Substitutions in a nanobody designed against the THUMP domain of MJ0421

The surface covered by the nanobody was a largely helical patch, bordered by loops, on the THUMP domain of MJ0421, an uncharacterized protein from Methanocaldococcus jannaschii. Its exposed hydrophobic side chains lay among aspartates and lysines. All structures and changes in binding described here were predicted, not measured.

Target sequence: EDIEDKILQIPEVERVLKVYFETETDFDKIVNLAEKIKDYIKEDETFAVETKKRGKHDFSSTDINIVLGAKIKDLTNASVDLNNPDKVVHVEVFKNKTYVSITP

Starting nanobody sequence: QVQLQESGGGLVQPGGSLRLSCAASGFTFSDSAMYWVRQAPEKGLEWVSTILKNPSYKYYKDSVKGRFTVSRDNAKNTLYLQMNSLKPEDAAQYYCAKASEGAESVYPDTGDGIYRGQGTQVTVSS

Backbone model:
């Protein structure tokens, strides 16, 4: 029996996300990651951008969701689905560092 | 309480220019990022441009980059979109918009995650 598979199905287990990219926390650098993120989202898929932000910044998590999401859509022609996306682009902004994960 | 009023739309020939304005009230304009979105007939909302509260940070949809310029006047609570070299595909109802608090995965569409005004019509025809 594969214990890792069962752990992933247990509701209270915290998810461990594979970090694809990291950058300094700068709005231009974050939204320009769309050029790399595009390789993970196919035209026939749906996606959403989900940003969690800690710290004081000149932008909000919603600003990232809108601009990064729009850039990804422009580059991939994939559709946005806020309810049941095929892919979720997770953006974790922690003070001066930002991490991007993509699931599944 | 959030109120957004767009103006400046009209009919213009291909290659022409228009300047849209958006009067804002009911929130601290200078603390908010602002967006332009548009909607062509029988199509969904489309992001056009973003300006952050620091107005040096401006972002555009690729197809309008170099032709459109977003700006803001925080003293007048007004957002602008200068549209040059207009093309038929730019014809749409244009809205200024502000995101609502707390949305994690937001993309401009009807009613969810953004406030927008009534819009102003841009028509491009020969």
């Amino acid at each position: 029996e594969d214990i890792e598979d069962k752990i992933l199905q247990i509701p209270e287990v915290e998810r461990v996300l594979k970090v694809y990219f990291e950058t300094e926390t700068d709005f231009d650098k974050i939204v320009n990651l769309a050029e790399k993120i595009k390789d993970y989202i196919k035209e026939d898929e749906t996606f959403a951008v989900e940003t969690k932000k800690r710290g004081k910044h000149d932008f909000s998590s919603t600003d990232i969701n809108i601009v990064l999401g729009a850039k990804i859509k422009d580059l991939t022609n994939a559709s946005v689905d806020l309810n049941n996306p095929d892919k979720v682009v997770h953006v974790e902004v922690f003070k001066n560092k930002t991490y991007v994960s993509i699931t599944p | 309480q959030v109120q957004l009023q767009e103006s400046g739309g009209g009919l213009v020939q291909p290659g022409g220019s228009l300047r849209l304005s958006c009067a804002a009230s009911g929130f601290t304009f200078s603390d908010s990022a602002m967006y332009w979105v548009r909607q062509a007939p029988e199509k969904g909302l489309e992001w056009v441009s973003t300006i952050l509260k620091n107005p040096s940070y401006k972002y555009y949809k690729d197809s309008v980059k170099g032709r459109f310029t977003v700006s803001r006047d925080n003293a007048k609570n007004t957002l602008y979109l200068q549209m040059n070299s207009l093309k038929p595909e730019d014809a749409a109802q244009y809205y200024c918009a502000k995101a609502s608090e707390g949305a994690e995965s937001v993309y401009p569409d009807t009613g969810d995650g953004i406030y927008r005004g009534q819009g102003t019509q841009v028509t491009v025809s020969s």

Residues were numbered sequentially along each chain, without an antibody numbering scheme. In the starting model, the binder's CDR1 reached target Asp63 and Ile66, its CDR2 covered the area around Phe27 and Val67, and its CDR3 extended from Thr62 to Val80. Framework residues lay against the helix carrying target Ala70 and Asp74. All substitutions were in the binder, and each variant was made from, and compared with, the best design so far.

The first variant, p.Tyr59Leu, replaced a CDR2 tyrosine that rested against target Phe27, Asp28, Val31 and Val67 and hydrogen-bonded to Asp28. Checked in silico, it looked like a poorer binder, and the starting design was retained. Leucine reached only Phe27. Although contacts also shifted elsewhere, the likely cause was that a shorter side chain with no polar tip could neither span the patch nor engage the aspartate.

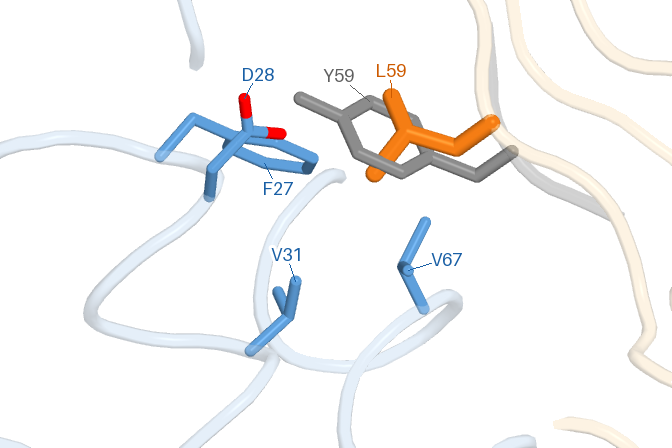
The p.Tyr59Leu substitution, with the old side chain in gray, the new one in orange, and target Phe27, Asp28, Val31 and Val67 in blue. Each close-up shows one of several predicted models, with close polar atoms joined by dashes; some don't hold up in repeat predictions, and the text doesn't count them.

In CDR3, p.Tyr107Asn removed a ring that lay across target Gly69, Ala70, Lys73 and Val80. Predicted binding improved slightly, and this variant became the best design so far. Asparagine kept the contact with Val80 and reached Leu82, while binder Val106 lost touch with target Thr62. These contacts did not readily explain the small gain.

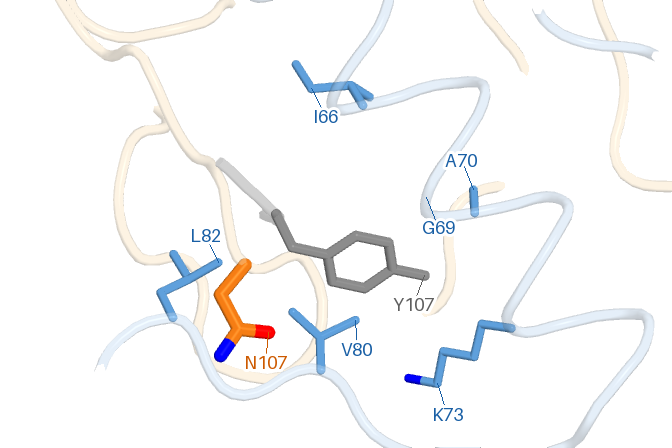
The p.Tyr107Asn substitution beside target Ile66, Gly69, Ala70, Lys73, Val80 and Leu82.

The p.Pro108Ile variant altered the adjacent proline, which had touched target Ile66 at the start but by now had no stable contact. With isoleucine in place, modelled binding was stronger, and the substitution was carried forward. Ile108 settled against Ile66 and binder Val106 regained target Thr62, although backbone hydrogen bonds from CDR3 to Thr62 and Asn65 disappeared. Covering the hydrophobic Ile66 probably outweighed those losses, and removing proline may also have let the loop adjust.

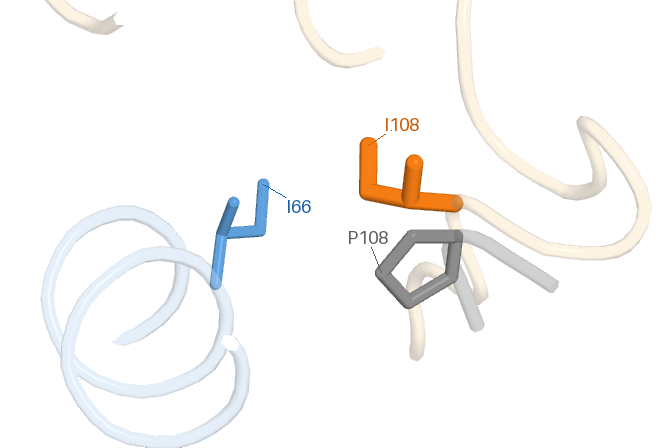
The p.Pro108Ile substitution beside target Ile66.

The p.Glu104Ala variant shortened a CDR3 glutamate that no longer made a lasting contact with the target. In silico, it appeared to make little difference, and Glu104 stayed. Alanine was equally detached, suggesting that this side chain contributed little to the interface.

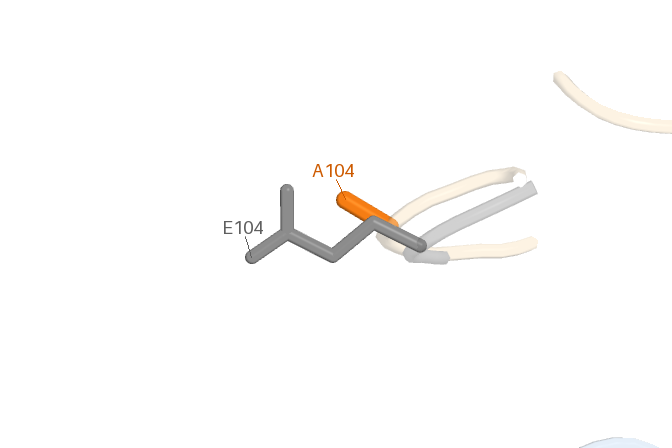
The p.Glu104Ala substitution, with no target residue near enough to be drawn.

In CDR2, p.Tyr59Asn put a small amide in place of the ring that bridged target Phe27, Asp28, Val31 and Val67. Computed binding worsened, and the tyrosine was kept. Asparagine still hydrogen-bonded to Asp28 and touched Val67, but it lost Phe27 and Val31. The hydrogen bond was apparently insufficient without the broader coverage of the ring.

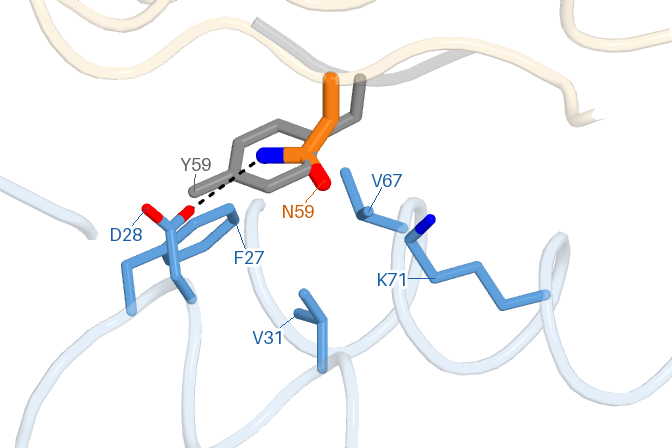
The p.Tyr59Asn substitution among target Phe27, Asp28, Val31, Val67 and Lys71.

The p.Asp112Ser variant removed a negative charge from a CDR3 position with no persistent target contact. With serine in place, predicted binding was about the same as for the best design so far, which was left unchanged. Serine found no partner either and no other contacts changed, as would be expected for a position outside the interface.

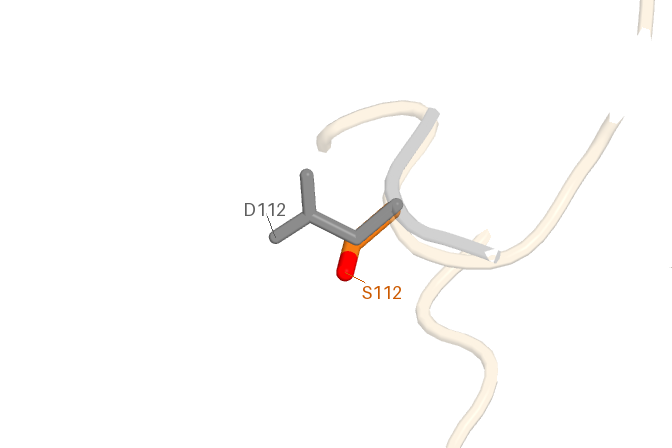
The p.Asp112Ser substitution, with no target residue close enough to appear.

The p.Ile108Leu variant exchanged the CDR3 side chain resting on target Ile66 for its isomer. Assessed computationally, it looked like a step down, so Ile108 remained. Leucine only grazed Ile66, and the loop returned to its earlier pattern, regaining the backbone hydrogen bonds to target Thr62 and Asn65 while binder Val106 lost Thr62. Since the isomers are similarly hydrophobic, the preference for isoleucine probably reflected its shape, with a branch close to the backbone.

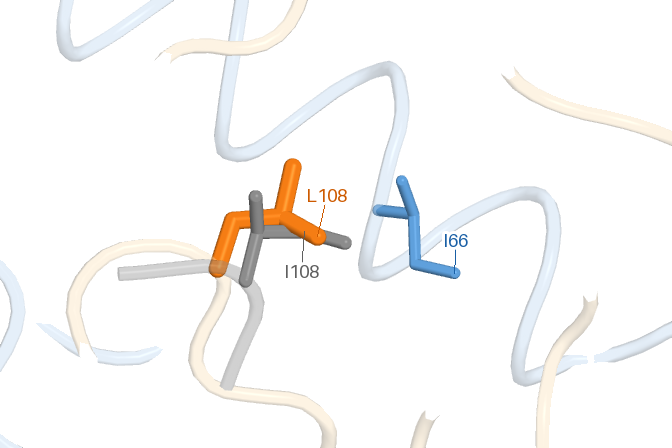
The p.Ile108Leu substitution next to target Ile66.

The p.Tyr59Leu substitution was then made in the design carrying Asn107 and Ile108, where the tyrosine still contacted target Phe27, Asp28, Val31 and Val67. Predicted binding worsened greatly, and the variant was set aside. Leucine again touched only Phe27, and binder Leu52 again lost target Asp63. New contacts between binder Tyr57 and target Asp26 evidently did not compensate, although the contacts left it unclear why the penalty was larger this time.

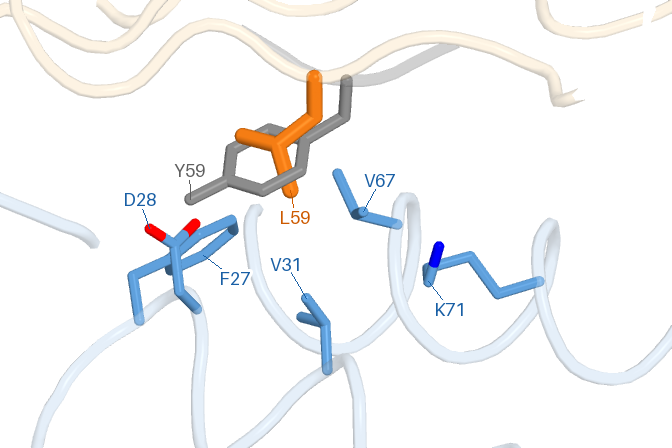
The p.Tyr59Leu substitution with target Phe27, Asp28, Val31, Val67 and Lys71.

In CDR1, p.Ala33His enlarged a residue that only brushed target Asp63. With histidine in place, modelled binding was far weaker, and Ala33 was retained. Histidine pressed against Asp63 and hydrogen-bonded to it, but binder Leu52 lost target Phe27 and Asp63, meeting Phe59 instead, and binder Lys53 lost target Asp58. The ring seemed to have made its own contact at the cost of displacing CDR2.

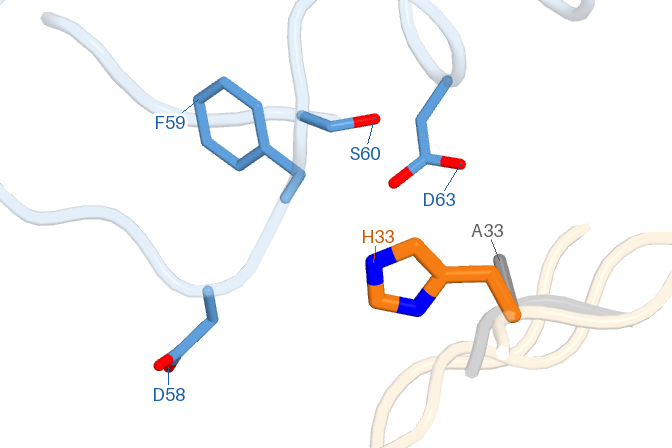
The p.Ala33His substitution near target Asp58, Phe59, Ser60 and Asp63.

The next variant combined p.Ser105Gln and p.Asp109Tyr in CDR3, where the serine had only skimmed target Leu82 and the aspartate had formed a salt bridge with target Lys73. Checked in silico, the pair looked like an improvement, and both were carried forward. Gln105 lay against Leu82 and hydrogen-bonded to its backbone, while Tyr109 rested on Lys73 and Val80. An aromatic ring can cover both a valine and the hydrocarbon stem of a lysine, but this variant alone could not apportion the gain between the substitutions.

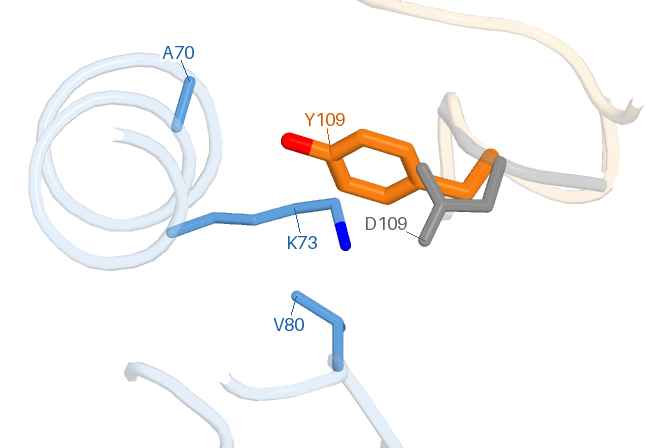
The p.Asp109Tyr substitution beside target Ala70, Lys73 and Val80.

Another CDR3 pair, p.Ser100Asp and p.Gln105Glu, changed a serine with no stable target contact and the glutamine that engaged target Leu82. Predicted binding held, and neither was adopted. Asp100 found no partner, while Glu105 still touched Leu82 but lacked the hydrogen bond, and binder Val106 lost target Ile66. Unless the substitutions offset each other, the bond to Leu82 was probably dispensable.

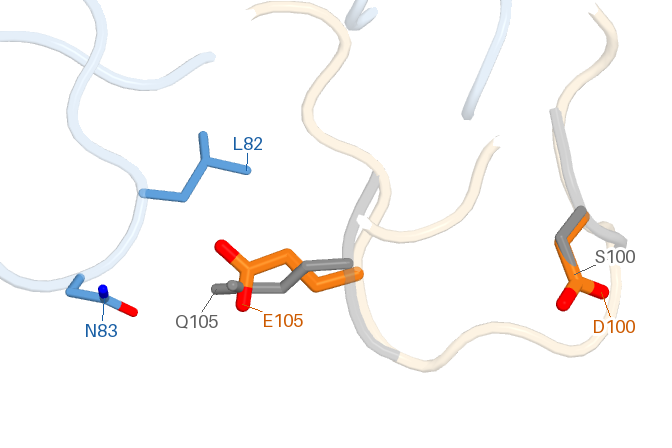
The p.Gln105Glu and p.Ser100Asp substitutions, shown with target Leu82 and Asn83.

The p.Gln105Tyr variant placed a ring where glutamine had touched target Leu82 and bonded to its backbone. With tyrosine in place, computed binding was essentially unchanged, and Gln105 stayed. Tyrosine preserved the packing without the hydrogen bond, suggesting that this target loop accepted quite different side chains.

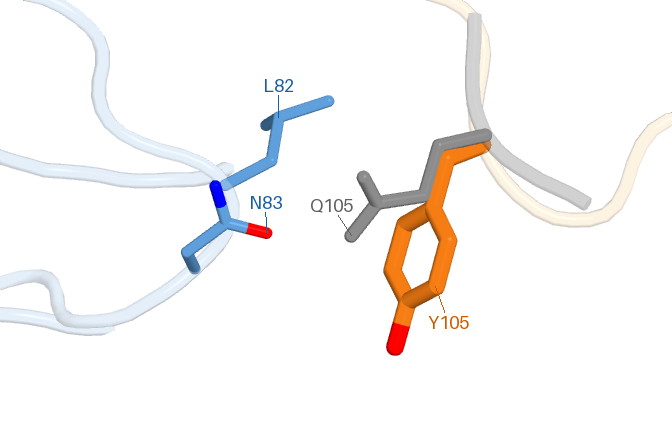
The p.Gln105Tyr substitution next to target Leu82 and Asn83.

In CDR2, p.Thr50Trp replaced a small residue seated on target Val67. In silico, this looked like a much poorer binder, and the threonine was kept. Tryptophan spread over target Ile66, Val67 and Ala70, but binder Tyr35 lost both its hydrogen bond to Asp63 and its contact with Ile66, and binder Tyr59 no longer packed against Asp28. As at position 33, added bulk probably crowded neighbours that were already well placed.

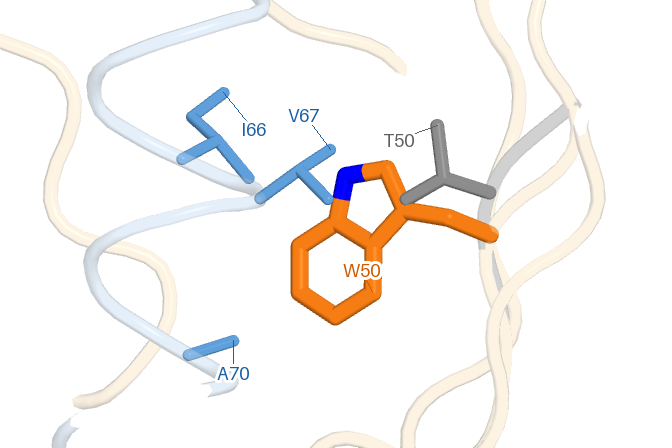
The p.Thr50Trp substitution with target Ile66, Val67 and Ala70.

The p.Tyr109Trp variant enlarged the CDR3 ring lying on target Lys73 and Val80. Modelled binding held steady, and Tyr109 remained. Tryptophan kept both contacts and added Gly69 and Ala70, while binder Tyr59 lost target Val31 and binder Val106 lost target Ile66. The gains and losses may have cancelled, or tyrosine may already have covered the surface that mattered.

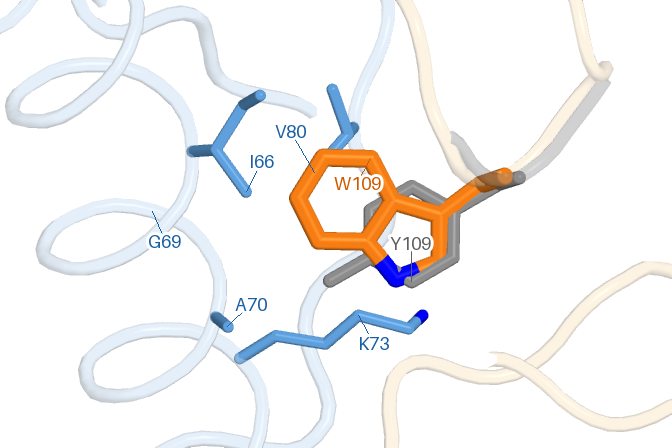
The p.Tyr109Trp substitution among target Ile66, Gly69, Ala70, Lys73 and Val80.

The p.Gln105Asn variant shortened the amide side chain that lay against target Leu82 and bonded to its backbone. With asparagine in place, predicted binding roughly matched that of the best design so far, and glutamine was retained. Once more the packing survived and the hydrogen bond did not, strengthening the inference that the bond added little.

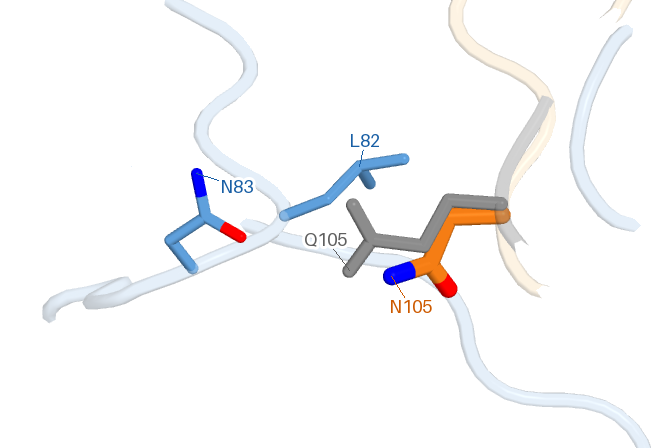
The p.Gln105Asn substitution beside target Leu82 and Asn83.

The p.Tyr109Asp variant restored the original residue in place of the ring on target Lys73 and Val80, leaving Gln105 intact. Evaluated computationally, it looked like a weaker binder and was not kept. Aspartate recovered the salt bridge to Lys73 but left Val80 uncovered, and binder Tyr60 and Asp62 lost their polar contacts with target Lys71. This reversal isolated position 109 and implied that the tyrosine had contributed to the gain made alongside p.Ser105Gln.

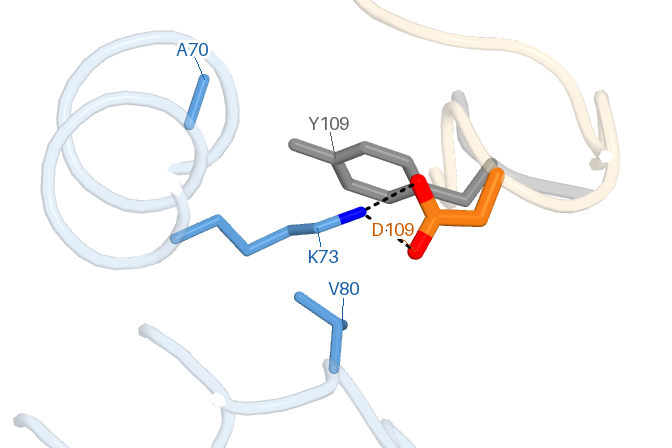
The p.Tyr109Asp substitution near target Ala70, Lys73 and Val80.

The p.Tyr109Leu variant exchanged the same ring on target Lys73 and Val80 for an aliphatic side chain. Predicted binding worsened, and tyrosine stayed. Leucine touched both residues, yet the framework contacts with target Lys71 were again lost. Hydrophobicity alone therefore seemed insufficient, and a broad aromatic face may have helped to seat the rest of the binder.

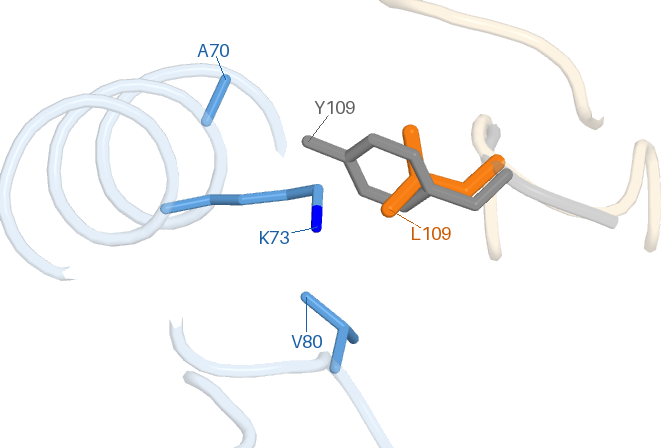
The p.Tyr109Leu substitution with target Ala70, Lys73 and Val80.

In CDR2, p.Tyr59Lys introduced a positive charge where tyrosine hydrogen-bonded to target Asp28 and also covered Phe27, Val31 and Val67. With lysine in place, computed binding was slightly weaker, and Tyr59 was retained. Lysine formed a salt bridge with Asp28 and lay along Val31 and Val67, but missed Phe27. Its long stem and charged tip probably imitated tyrosine more fully than leucine or asparagine had.

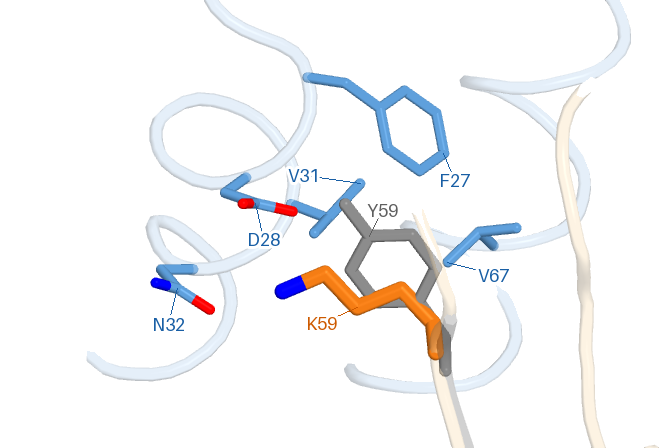
The p.Tyr59Lys substitution among target Phe27, Asp28, Val31, Asn32 and Val67.

The best design overall carried p.Ser105Gln, p.Tyr107Asn, p.Pro108Ile and p.Asp109Tyr, all in CDR3. It was predicted to bind far better than the starting nanobody, and its interface was modelled with confidence.

Final nanobody sequence: QVQLQESGGGLVQPGGSLRLSCAASGFTFSDSAMYWVRQAPEKGLEWVSTILKNPSYKYYKDSVKGRFTVSRDNAKNTLYLQMNSLKPEDAAQYYCAKASEGAEQVNIYTGDGIYRGQGTQVTVSS

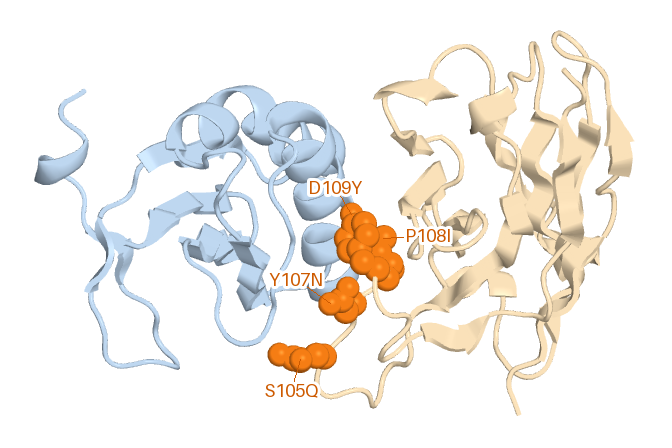
The whole final complex, with the target in pale blue, the binder in pale orange and the side chains that differ from the start as orange spheres.

Taken together, the predictions favored a binder that covered the target's hydrophobic patches with closely fitting side chains. The clearest preferences were for tyrosine at binder position 59, spanning target Phe27, Val31 and Val67 while bonding to Asp28; isoleucine at 108, against Ile66; and tyrosine or tryptophan at 109, over Lys73 and Val80. Asparagine was slightly preferred to tyrosine at 107. Position 105 accepted varied side chains that reached target Leu82, and removing the charge at 104 or 112 mattered little. Binder Tyr35, Trp47, Leu52 and framework residues 60 to 62 also supported the modelled interface, although they were never varied. The predictions argued against bulky replacements for Ala33 and Thr50, leucine at 59, 108 or 109, and trading the ring at 59 or 109 for a salt bridge.